The target is a J domain-containing protein from Vigna, and the sequence here may be just one domain of it. The binding site is a mostly helical surface, where aromatic and aliphatic side chains lie among basic and polar ones, with a loop alongside.

Target sequence: MFARRNAEEKFKQGNIKGAITCATMAKTLDPKVDGIDETILAYKIHRAVMKKRGNGTTNWYKVLGIRKGFEDDIENIKMQRNKLVVMLNPTKNASVATWGAFRLIYEAWAQLSDPNYQNVNLRRKMRPRRNKITKSACVRCRKWC

Starting minibinder, 85 residues: SEEEAELLENIRLIAFLYSVQIEANGPEELDLEAFRAELSEMISQVIPEMTEEDKAELFEVGRNAPSADQAFEDALAFLKEYVNQ

Structure prediction before any mutation:
């Protein structure tokens, strides 16, 4: 109970990594504490938004827990959305992070279901990278292998 | 205003929860007491003045929708009209 309350205080202070550590410890000490899994998940969703891509954008696939290679599987994305919505229902938990995490799930779905977002992502996957051609590489392959 | 934008965002979240439950469980799950209690509690946090009769009407809007996507739009439209009265 004290570790769970300490996790909530760390989250309020913006220390999301510390909040995850404390909540994980609380779960380890008492796995039956009510709402602990949902609390840890809520914190991890907020952390996923904080960890921007190298270009400064949010990886909305990571927010939904979509593994690399599955970004074009819309049915898997819907299944992950549904799972997270059930777990993060604001009425089921006592975490200050829950409403914000639920809002982030909606935002992730809104972004990933946008045809423009999907078209850019699908186009990137459907255009395999061109082989780099250097003078040295061309000696062994006279054409684009 | 900032308050109006937050209200609009929160009613979108209500409609979102609603549509996800329909897609995951089918529209007949909207009759389950547990789901109605969950959705009712979320509504009460956002629109505390909404009566049980109005909530029941919202549930029927979603149940009668031909798809989860349409249930989202219909529920959102219902809630927008309700808060603009």
């Amino acid at each position: 109970m004290f570790a769970r309350r300490n996790a909530e205080e760390k989250f309020k202070q913006g220390n999301i990594k510390g909040a995850i550590t404390c909540a994980t410890m609380a779960k380890t000490l008492d796995p039956k504490v009510d709402g602990i899994d949902e609390t840890i998940l809520a914190y991890k969703i907020h952390r996923a938004v904080m960890k921007k891509r190298g270009n400064g954008t949010t990886n909305w696939y990571k927010v939904l827990g979509i593994r690399k290679g599955f970004e074009d599987d819309i049915e898997n994305i819907k299944m992950q959305r549904n799972k997270l919505v059930v777990m993060l229902n604001p009425t089921k938990n006592a975490s200050v992070a829950t409403w914000g995490a639920f809002r982030l799930i909606y935002e992730a779905w809104a972004q990933l279901s946008d045809p423009n977002y999907q078209n850019v992502n699908l186009r990137r996957k459907m255009r395999p990278r061109r082989n780099k051609i250097t003078k040295s590489a061309c000696v062994r392959c006279r054409k684009w292998c | 205003s900032e308050e109006e934008a937050e209200l609009l965002e929160n009613i979108r979240l209500i409609a979102f929860l609603y549509s996800v439950q329909i897609e995951a469980n089918g529209p007949e799950e909207l009759d389950l007491e547990a789901f109605r209690a969950e959705l009712s509690e979320m509504i009460s946090q956002v629109i505390p003045e909404m009566t049980e009769e109005d909530k029941a009407e919202l549930f029927e809007v979603g149940r009668n929708a031909p798809s989860a996507d349409q249930a989202f739009e219909d529920a959102l439209a219902f809630l927008k009209e309700y808060v603009n009265q």

At the outset, the binder's first helix lays Leu13, Phe16 and Val20 against the target's helices, while its third reaches the target's loop and Trp99. All structures and binding outcomes here are computed, not measured. Each mutant is made from the best binder so far, the current lead, and compared with it.

## Mutant 1: position 23

Can p.Glu23Asp, in the first helix, out-bind the starting design?

Prediction: Yes, it can. Glu23 forms salt bridges with the target's Lys78 and Arg81. The shorter Asp keeps the Arg81 bridge, gives up Lys78 and adds a hydrogen bond to the target's Asn82, while binder Gln45 loses its bond to target Trp99. A shorter reach seems to suit this polar patch. This becomes the current lead.

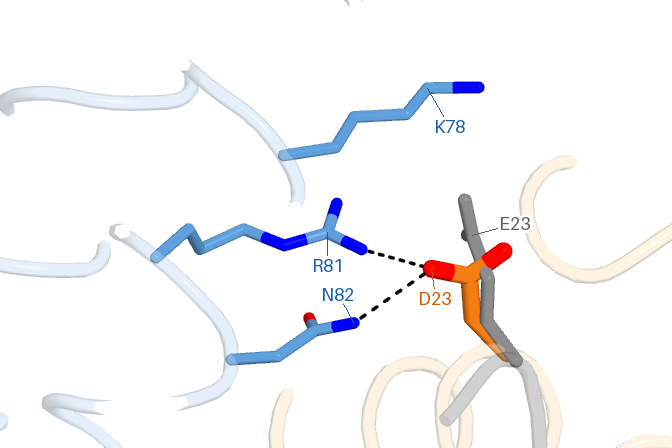
p.Glu23Asp beside Lys78, Arg81 and Asn82, with the old side chain gray, the new one orange and target residues blue. Here and below, any dashes link polar atoms that lie close in one sampled model; a bond that most other predictions lack is treated as absent in the text.

## Mutant 2: position 9

If p.Glu9Arg were built, would this first-helix mutant beat the current lead?

Prediction: Probably not; they would be about even. Glu9 rests against the target's Arg103, so Arg9 brings like charges together. Binder Glu6 gains a salt bridge to Arg103, which may offset the repulsion, and binder Leu17 leaves target Phe102. The lead stays.

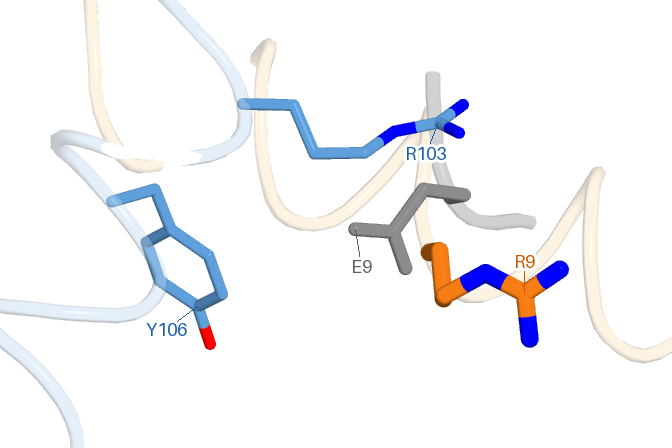
p.Glu9Arg with target Arg103 and Tyr106.

## Mutant 3: position 25

What does p.Asn25Tyr, at the end of the first helix, do to the interaction?

Prediction: It tightens it. Asn25 has no lasting contact with the target, whereas the larger Tyr reaches the target's Val86. Covering that greasy side chain with a ring plausibly extends the interface. Tyr25 joins Asp23 in the lead.

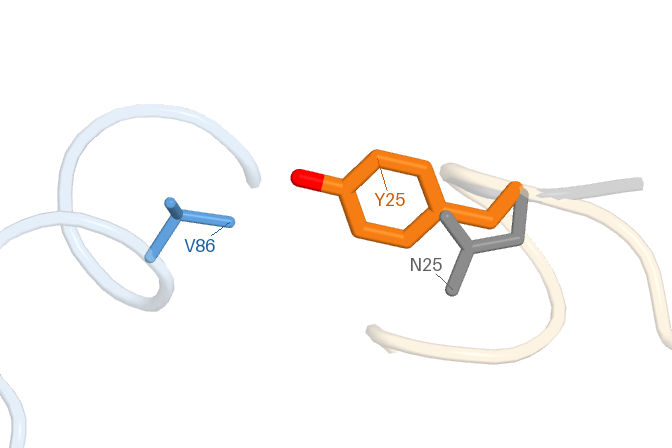
p.Asn25Tyr with target Val86.

## Mutant 4: position 81

Does p.Glu81Arg, in the binder's fifth helix, affect binding?

Prediction: It doesn't appear to. Neither side chain holds a contact with the target, which may be why reversing the charge matters so little. The lead keeps Glu81.

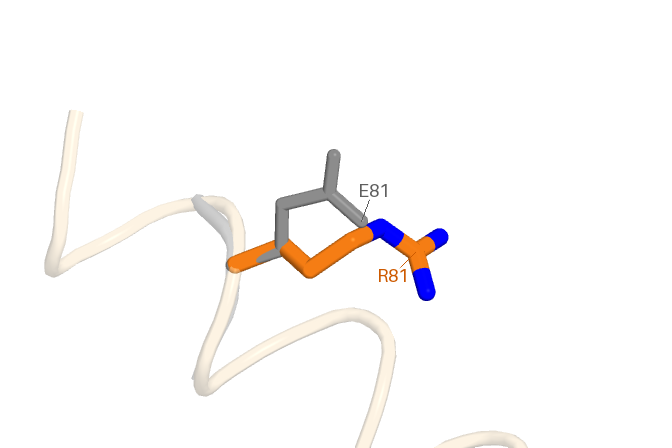
p.Glu81Arg, with the old binder laid onto the new pose and no target residue close enough to draw.

## Mutant 5: position 23

What does p.Asp23Asn do to affinity for the target?

Prediction: It lowers it sharply. Asn is about the size of Asp but neutral, so the salt bridge to target Arg81 goes, and the hydrogen bond to Asn82 fades to a graze. The binder shifts, and despite new contacts elsewhere its Phe16 leaves the target's Val85 and Ile105. The charge appears to help position the helix. Asp23 stays.

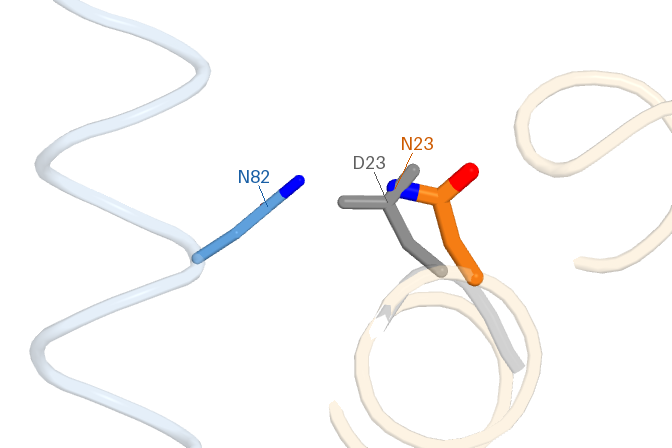
p.Asp23Asn near target Asn82, with the old binder laid onto the new pose.

## Mutant 6: positions 9, 41 and 72

Would the binder do better or worse with p.Glu9Leu, p.Glu41Leu and p.Phe72Leu, in its first, third and fifth helices?

Prediction: Worse, apparently. Leu9 still touches target Arg103 but cannot form the salt bridge Glu9 makes in this lead. Leu41 only brushes target Thr91, where Glu41 sits snugly, and Leu72 loses the ring's contact with target Tyr106. Any of these could contribute, and none is kept.

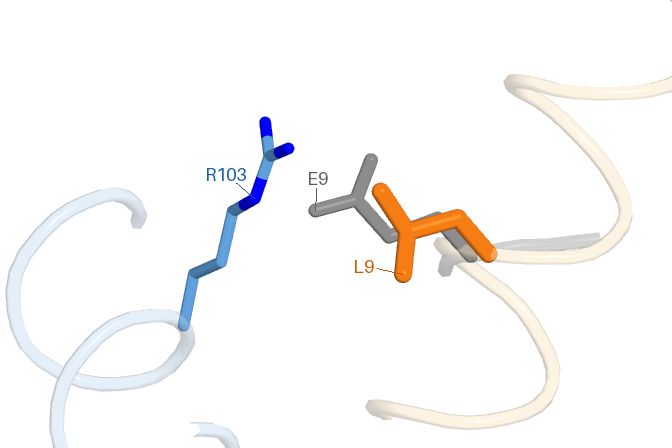
p.Glu9Leu with target Arg103.

## Mutant 7: position 45

Can p.Gln45Trp, in the third helix, out-bind the current lead?

Prediction: No, it roughly ties. In this lead, Gln45 lies against the target's Trp99 and hydrogen-bonds to it. The bulky replacement spreads across the target's Pro90, Thr91 and Trp99 but loses that bond, perhaps an even trade. Gln45 remains.

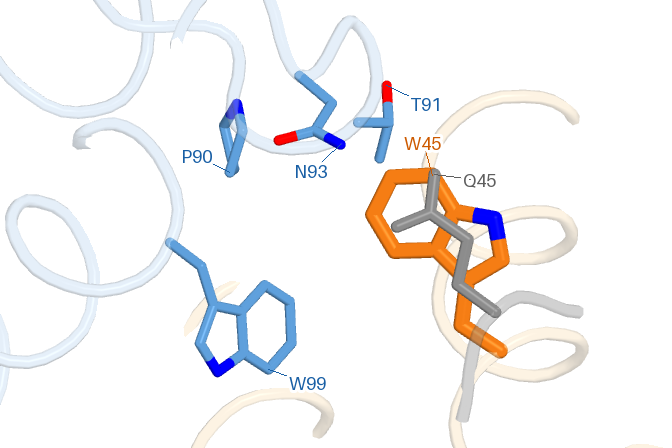
p.Gln45Trp with target Pro90, Thr91, Asn93 and Trp99.

## Mutant 8: position 16

Would p.Phe16Val, in the middle of the first helix, beat the current lead?

Prediction: Probably not; it would fall far short. Phe16 nestles among the target's Arg81, Val85, Phe102, Ile105, Tyr106 and Trp109. With Val there, the model finds no reliable placement for the binder. The small, branched side chain probably cannot fill the space the ring occupies. Phe16 stays.

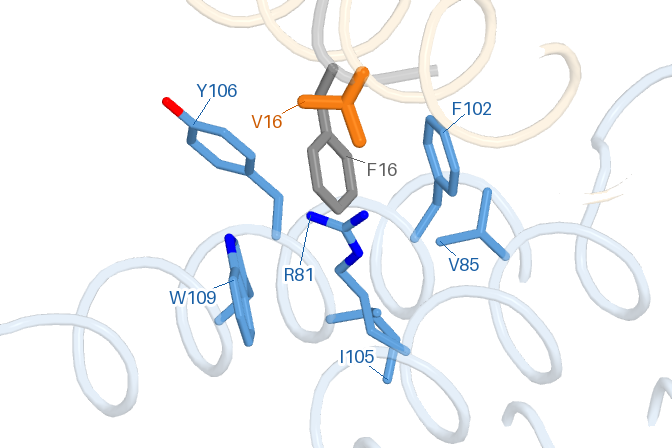
p.Phe16Val with target Arg81, Val85, Phe102, Ile105, Tyr106 and Trp109.

## Mutant 9: positions 13, 16 and 45

What do p.Leu13Phe, p.Phe16Leu and p.Gln45Leu together do to the interaction?

Prediction: They loosen it greatly. The mutations enlarge the side chain facing target Phe102, Arg103 and Tyr106, remove the ring at 16, and take away the polar partner of target Trp99. No trustworthy pose emerges. Losing Phe16 is a reasonable suspect after mutant 8, but the effects cannot be separated. The lead stands.

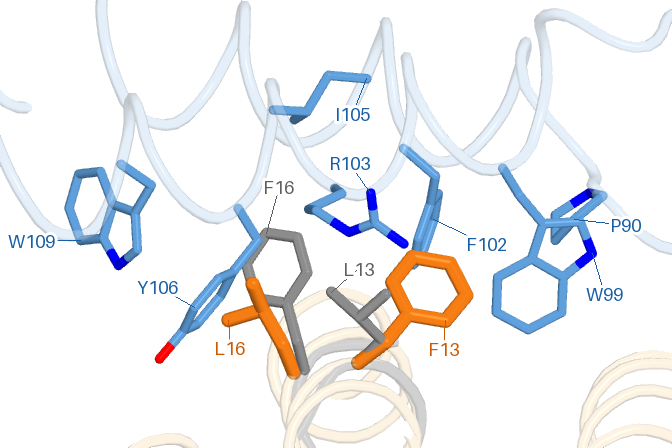
p.Phe16Leu and p.Leu13Phe laid onto the earlier pose, near target residues including Trp99, Phe102 and Tyr106.

## Mutant 10: positions 10, 13 and 41

Do p.Asn10Glu, p.Leu13Ile and p.Glu41Ser affect how the binder holds the target?

Prediction: They seem to; binding weakens. Glu10 settles against target Trp99, which Asn10 only skims. Ile13 trades target Phe102 for Trp99, and the short Ser41 loses target Thr91. Binder Phe16 also parts from the target's Val85, Phe102 and Trp109. Altered hydrophobic packing may be involved, though no single mutation can be blamed. The lead is unchanged.

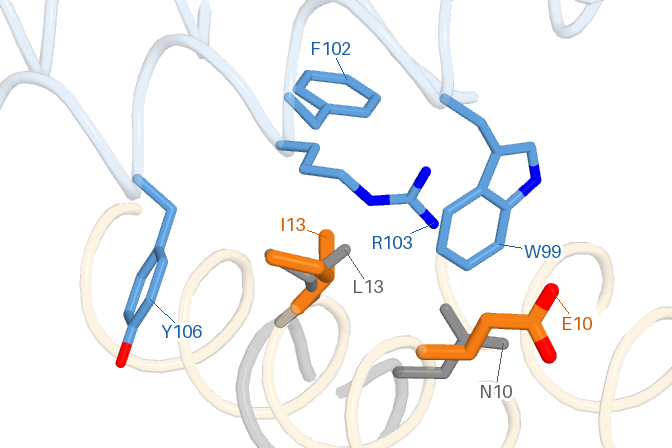
p.Leu13Ile and p.Asn10Glu with target Trp99, Phe102, Arg103 and Tyr106.

## Mutant 11: position 23

What does p.Asp23Glu, restoring the original residue, do to affinity?

Prediction: It lowers it steeply. Glu keeps the salt bridge to target Arg81 but loses the hydrogen bond to Asn82, and binder Tyr25 comes away from target Val86. Charge alone seems insufficient, as the extra methylene may spoil the fit at this end of the helix. Asp23 is retained.

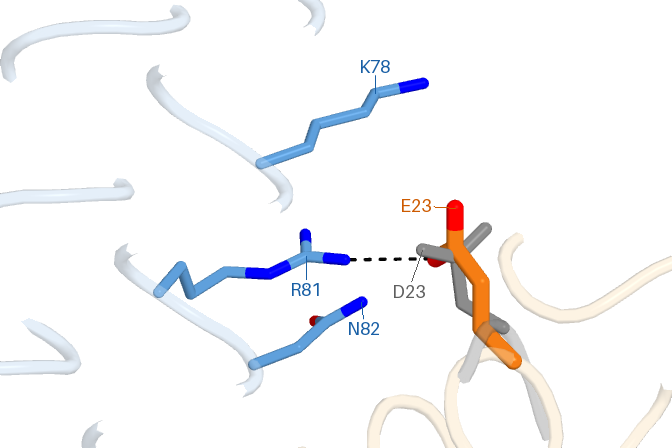
p.Asp23Glu with target Lys78, Arg81 and Asn82.

## Mutant 12: position 23

Would the binder bind better or worse after p.Asp23Trp?

Prediction: Much worse, apparently. The large, neutral ring replaces neither the salt bridge to target Arg81 nor the bond to Asn82, and finds no stable partner. The pose moves, with binder Phe16 leaving target Ile105 and Trp109, and binder Val20 leaving target Arg81. Bulk looks a poor substitute for a well-placed acid, and the lead stays.

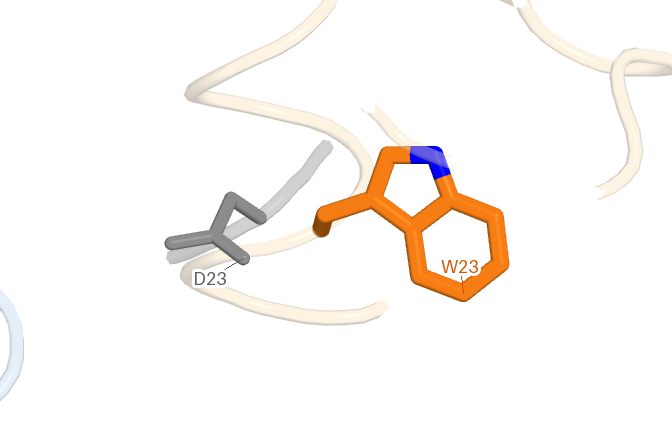
p.Asp23Trp, with the old binder laid onto the new pose and no target residue within drawing range.

## Mutant 13: positions 7, 12 and 17

Can a first helix carrying p.Leu7Lys, p.Arg12Glu and p.Leu17Asn out-bind the current lead?

Prediction: Yes, it can. Position 7 stays clear of the target. Glu12 leans on target Tyr106 more fully than Arg12, while Asn17, like Leu17, just grazes target Val85 and Phe102. The binder shifts: its Asn10 and Ile14 meet target Trp99 and its Asp23 bridges to target Lys78, although its Phe16 leaves target Phe102 and Trp109. The new seating may explain the gain, but no one mutation can claim it. All three enter the lead.

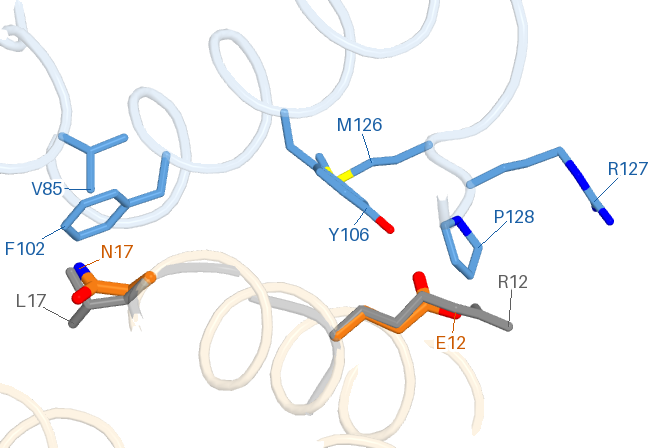
p.Arg12Glu and p.Leu17Asn near target residues including Val85, Phe102 and Tyr106, with the old binder laid onto the new pose.

## Mutant 14: positions 16, 20 and 69

If built, would a mutant with p.Phe16Val, p.Val20Phe and p.Asp69Tyr beat the current lead?

Prediction: Probably not; it would trail badly. Phe16 now contacts the target's Arg81, Val85, Ile105 and Tyr106, and Val20 fits against its Arg81, Asn82 and Val85. Asp69, in the binder's fifth helix, lies outside the interface. The mutant has no dependable pose, as with Val16 alone in an earlier lead, so a ring at 20 does not appear to compensate here. Nothing is kept.

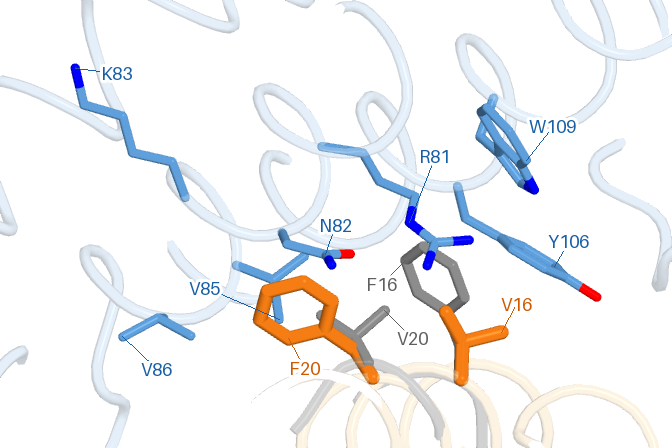
p.Phe16Val and p.Val20Phe laid onto the earlier pose, near target residues including Arg81, Asn82, Val85 and Tyr106.

## Mutant 15: position 73

What does p.Glu73Arg, in the fifth helix, do to the interaction?

Prediction: It loosens it. Neither residue makes a consistent contact with the target, so contacts don't explain the drop. Added positive charge could be unwelcome near a basic target, but that is conjecture, and mutant 4 shows no such penalty. Glu73 stays.

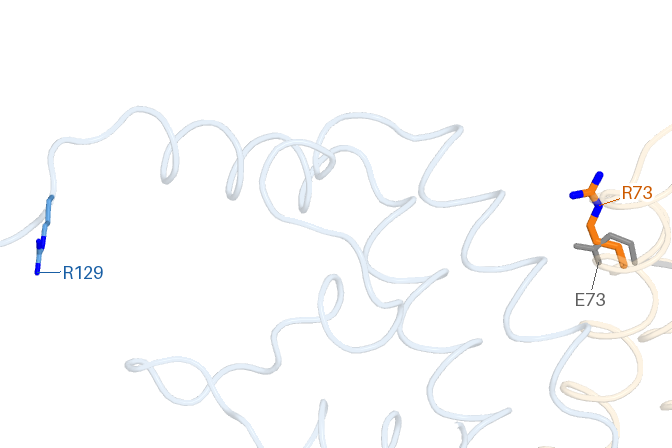
p.Glu73Arg with target Arg129.

## Mutant 16: positions 10, 14 and 38

Do p.Asn10Met, p.Ile14Val and p.Glu38Asn, spanning the first and third helices, affect binding?

Prediction: They seem to; binding weakens. Met10 and Val14 both stay on target Trp99, but Met cannot keep Asn10's hydrogen bond to target Arg103. Glu38 lies along the target's Asn89, Pro90 and Thr91, whereas Asn38 retains only Pro90. Binder Glu41 and Gln45 gain hydrogen bonds to the loop's backbone, seemingly without making up the difference. The cause is unresolved, and the lead holds.

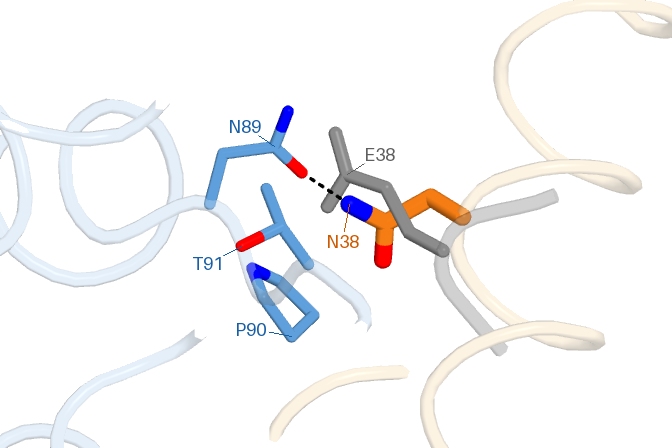
p.Glu38Asn with target Asn89, Pro90 and Thr91.

## Mutant 17: positions 10, 32 and 38

What do p.Asn10Arg, p.Leu32Ser and p.Glu38Gly do to affinity?

Prediction: They raise it. Arg10 rests on target Trp99 without Asn10's bond to target Arg103, and position 32, in a binder loop, remains out of contact. Gly38 only skims the target loop that Glu38 lies along, and binder Glu41 leaves target Thr91. Meanwhile, binder Asn17 hydrogen-bonds to target Asn89 and presses against Phe102, and binder Glu9 meets target Arg103.

Mutant 16 also gives up the Arg103 bond and some loop contact, so those losses alone don't decide the outcome. Gly may leave room for the loop to settle, but it is never tested alone. All three mutations are kept.

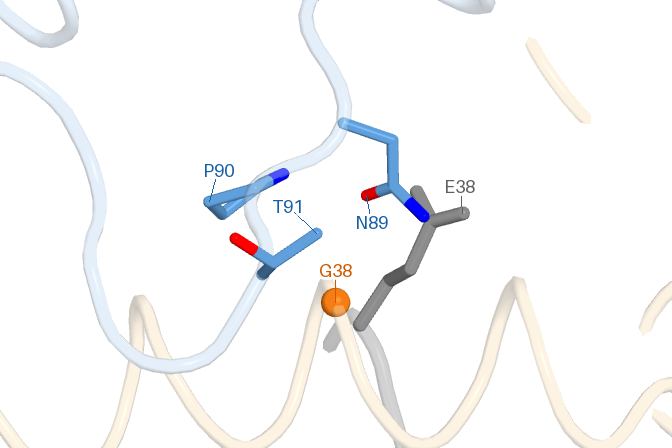
p.Glu38Gly with target Asn89, Pro90 and Thr91.

## What this target wants

Mutant 17 is the best design overall, with a confidently modelled interface and predicted binding far better than the start. It carries p.Leu7Lys, p.Asn10Arg, p.Arg12Glu, p.Leu17Asn, p.Glu23Asp, p.Asn25Tyr, p.Leu32Ser and p.Glu38Gly.

Final sequence: SEEEAEKLERIELIAFNYSVQIDAYGPEELDSEAFRAGLSEMISQVIPEMTEEDKAELFEVGRNAPSADQAFEDALAFLKEYVNQ

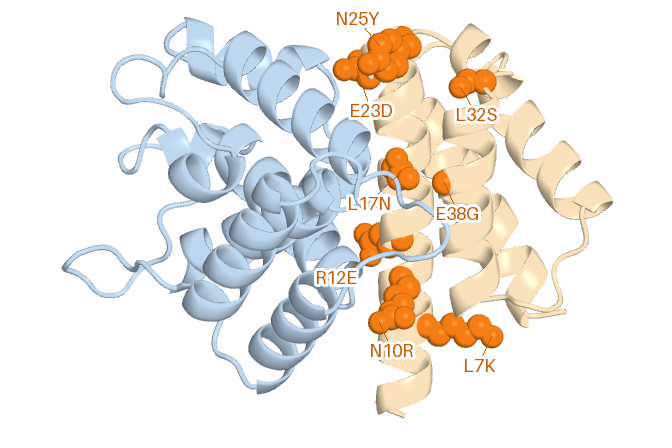
The final complex, with the target pale blue, the binder pale orange and side chains that differ from the start as orange spheres.

The predictions favor a first helix with a hydrophobic center and a short acid near its end. Phe16 supplies a ring against the target's Arg81, Val85, Ile105 and Tyr106, flanked by aliphatic Leu13 and Val20. Asp23 has the charge and length to engage the target's Lys78, Arg81 and Asn82, and Tyr25 adds aromatic cover over target Val86.

Around that center, binder Arg10, Ile14, Met42, Gln45 and Val46 gather on target Trp99, binder Phe72 meets target Tyr106, and binder Asn17 offers a polar partner to target Asn89. Arg10, Asn17 and Gly38 are supported only as parts of combinations. Individual swaps at binder positions 9, 45 and 81 make little predicted difference.

Above all, the predictions argue against shrinking Phe16 or making Asp23 longer, bulkier or neutral, and they also disfavor Arg at binder position 73.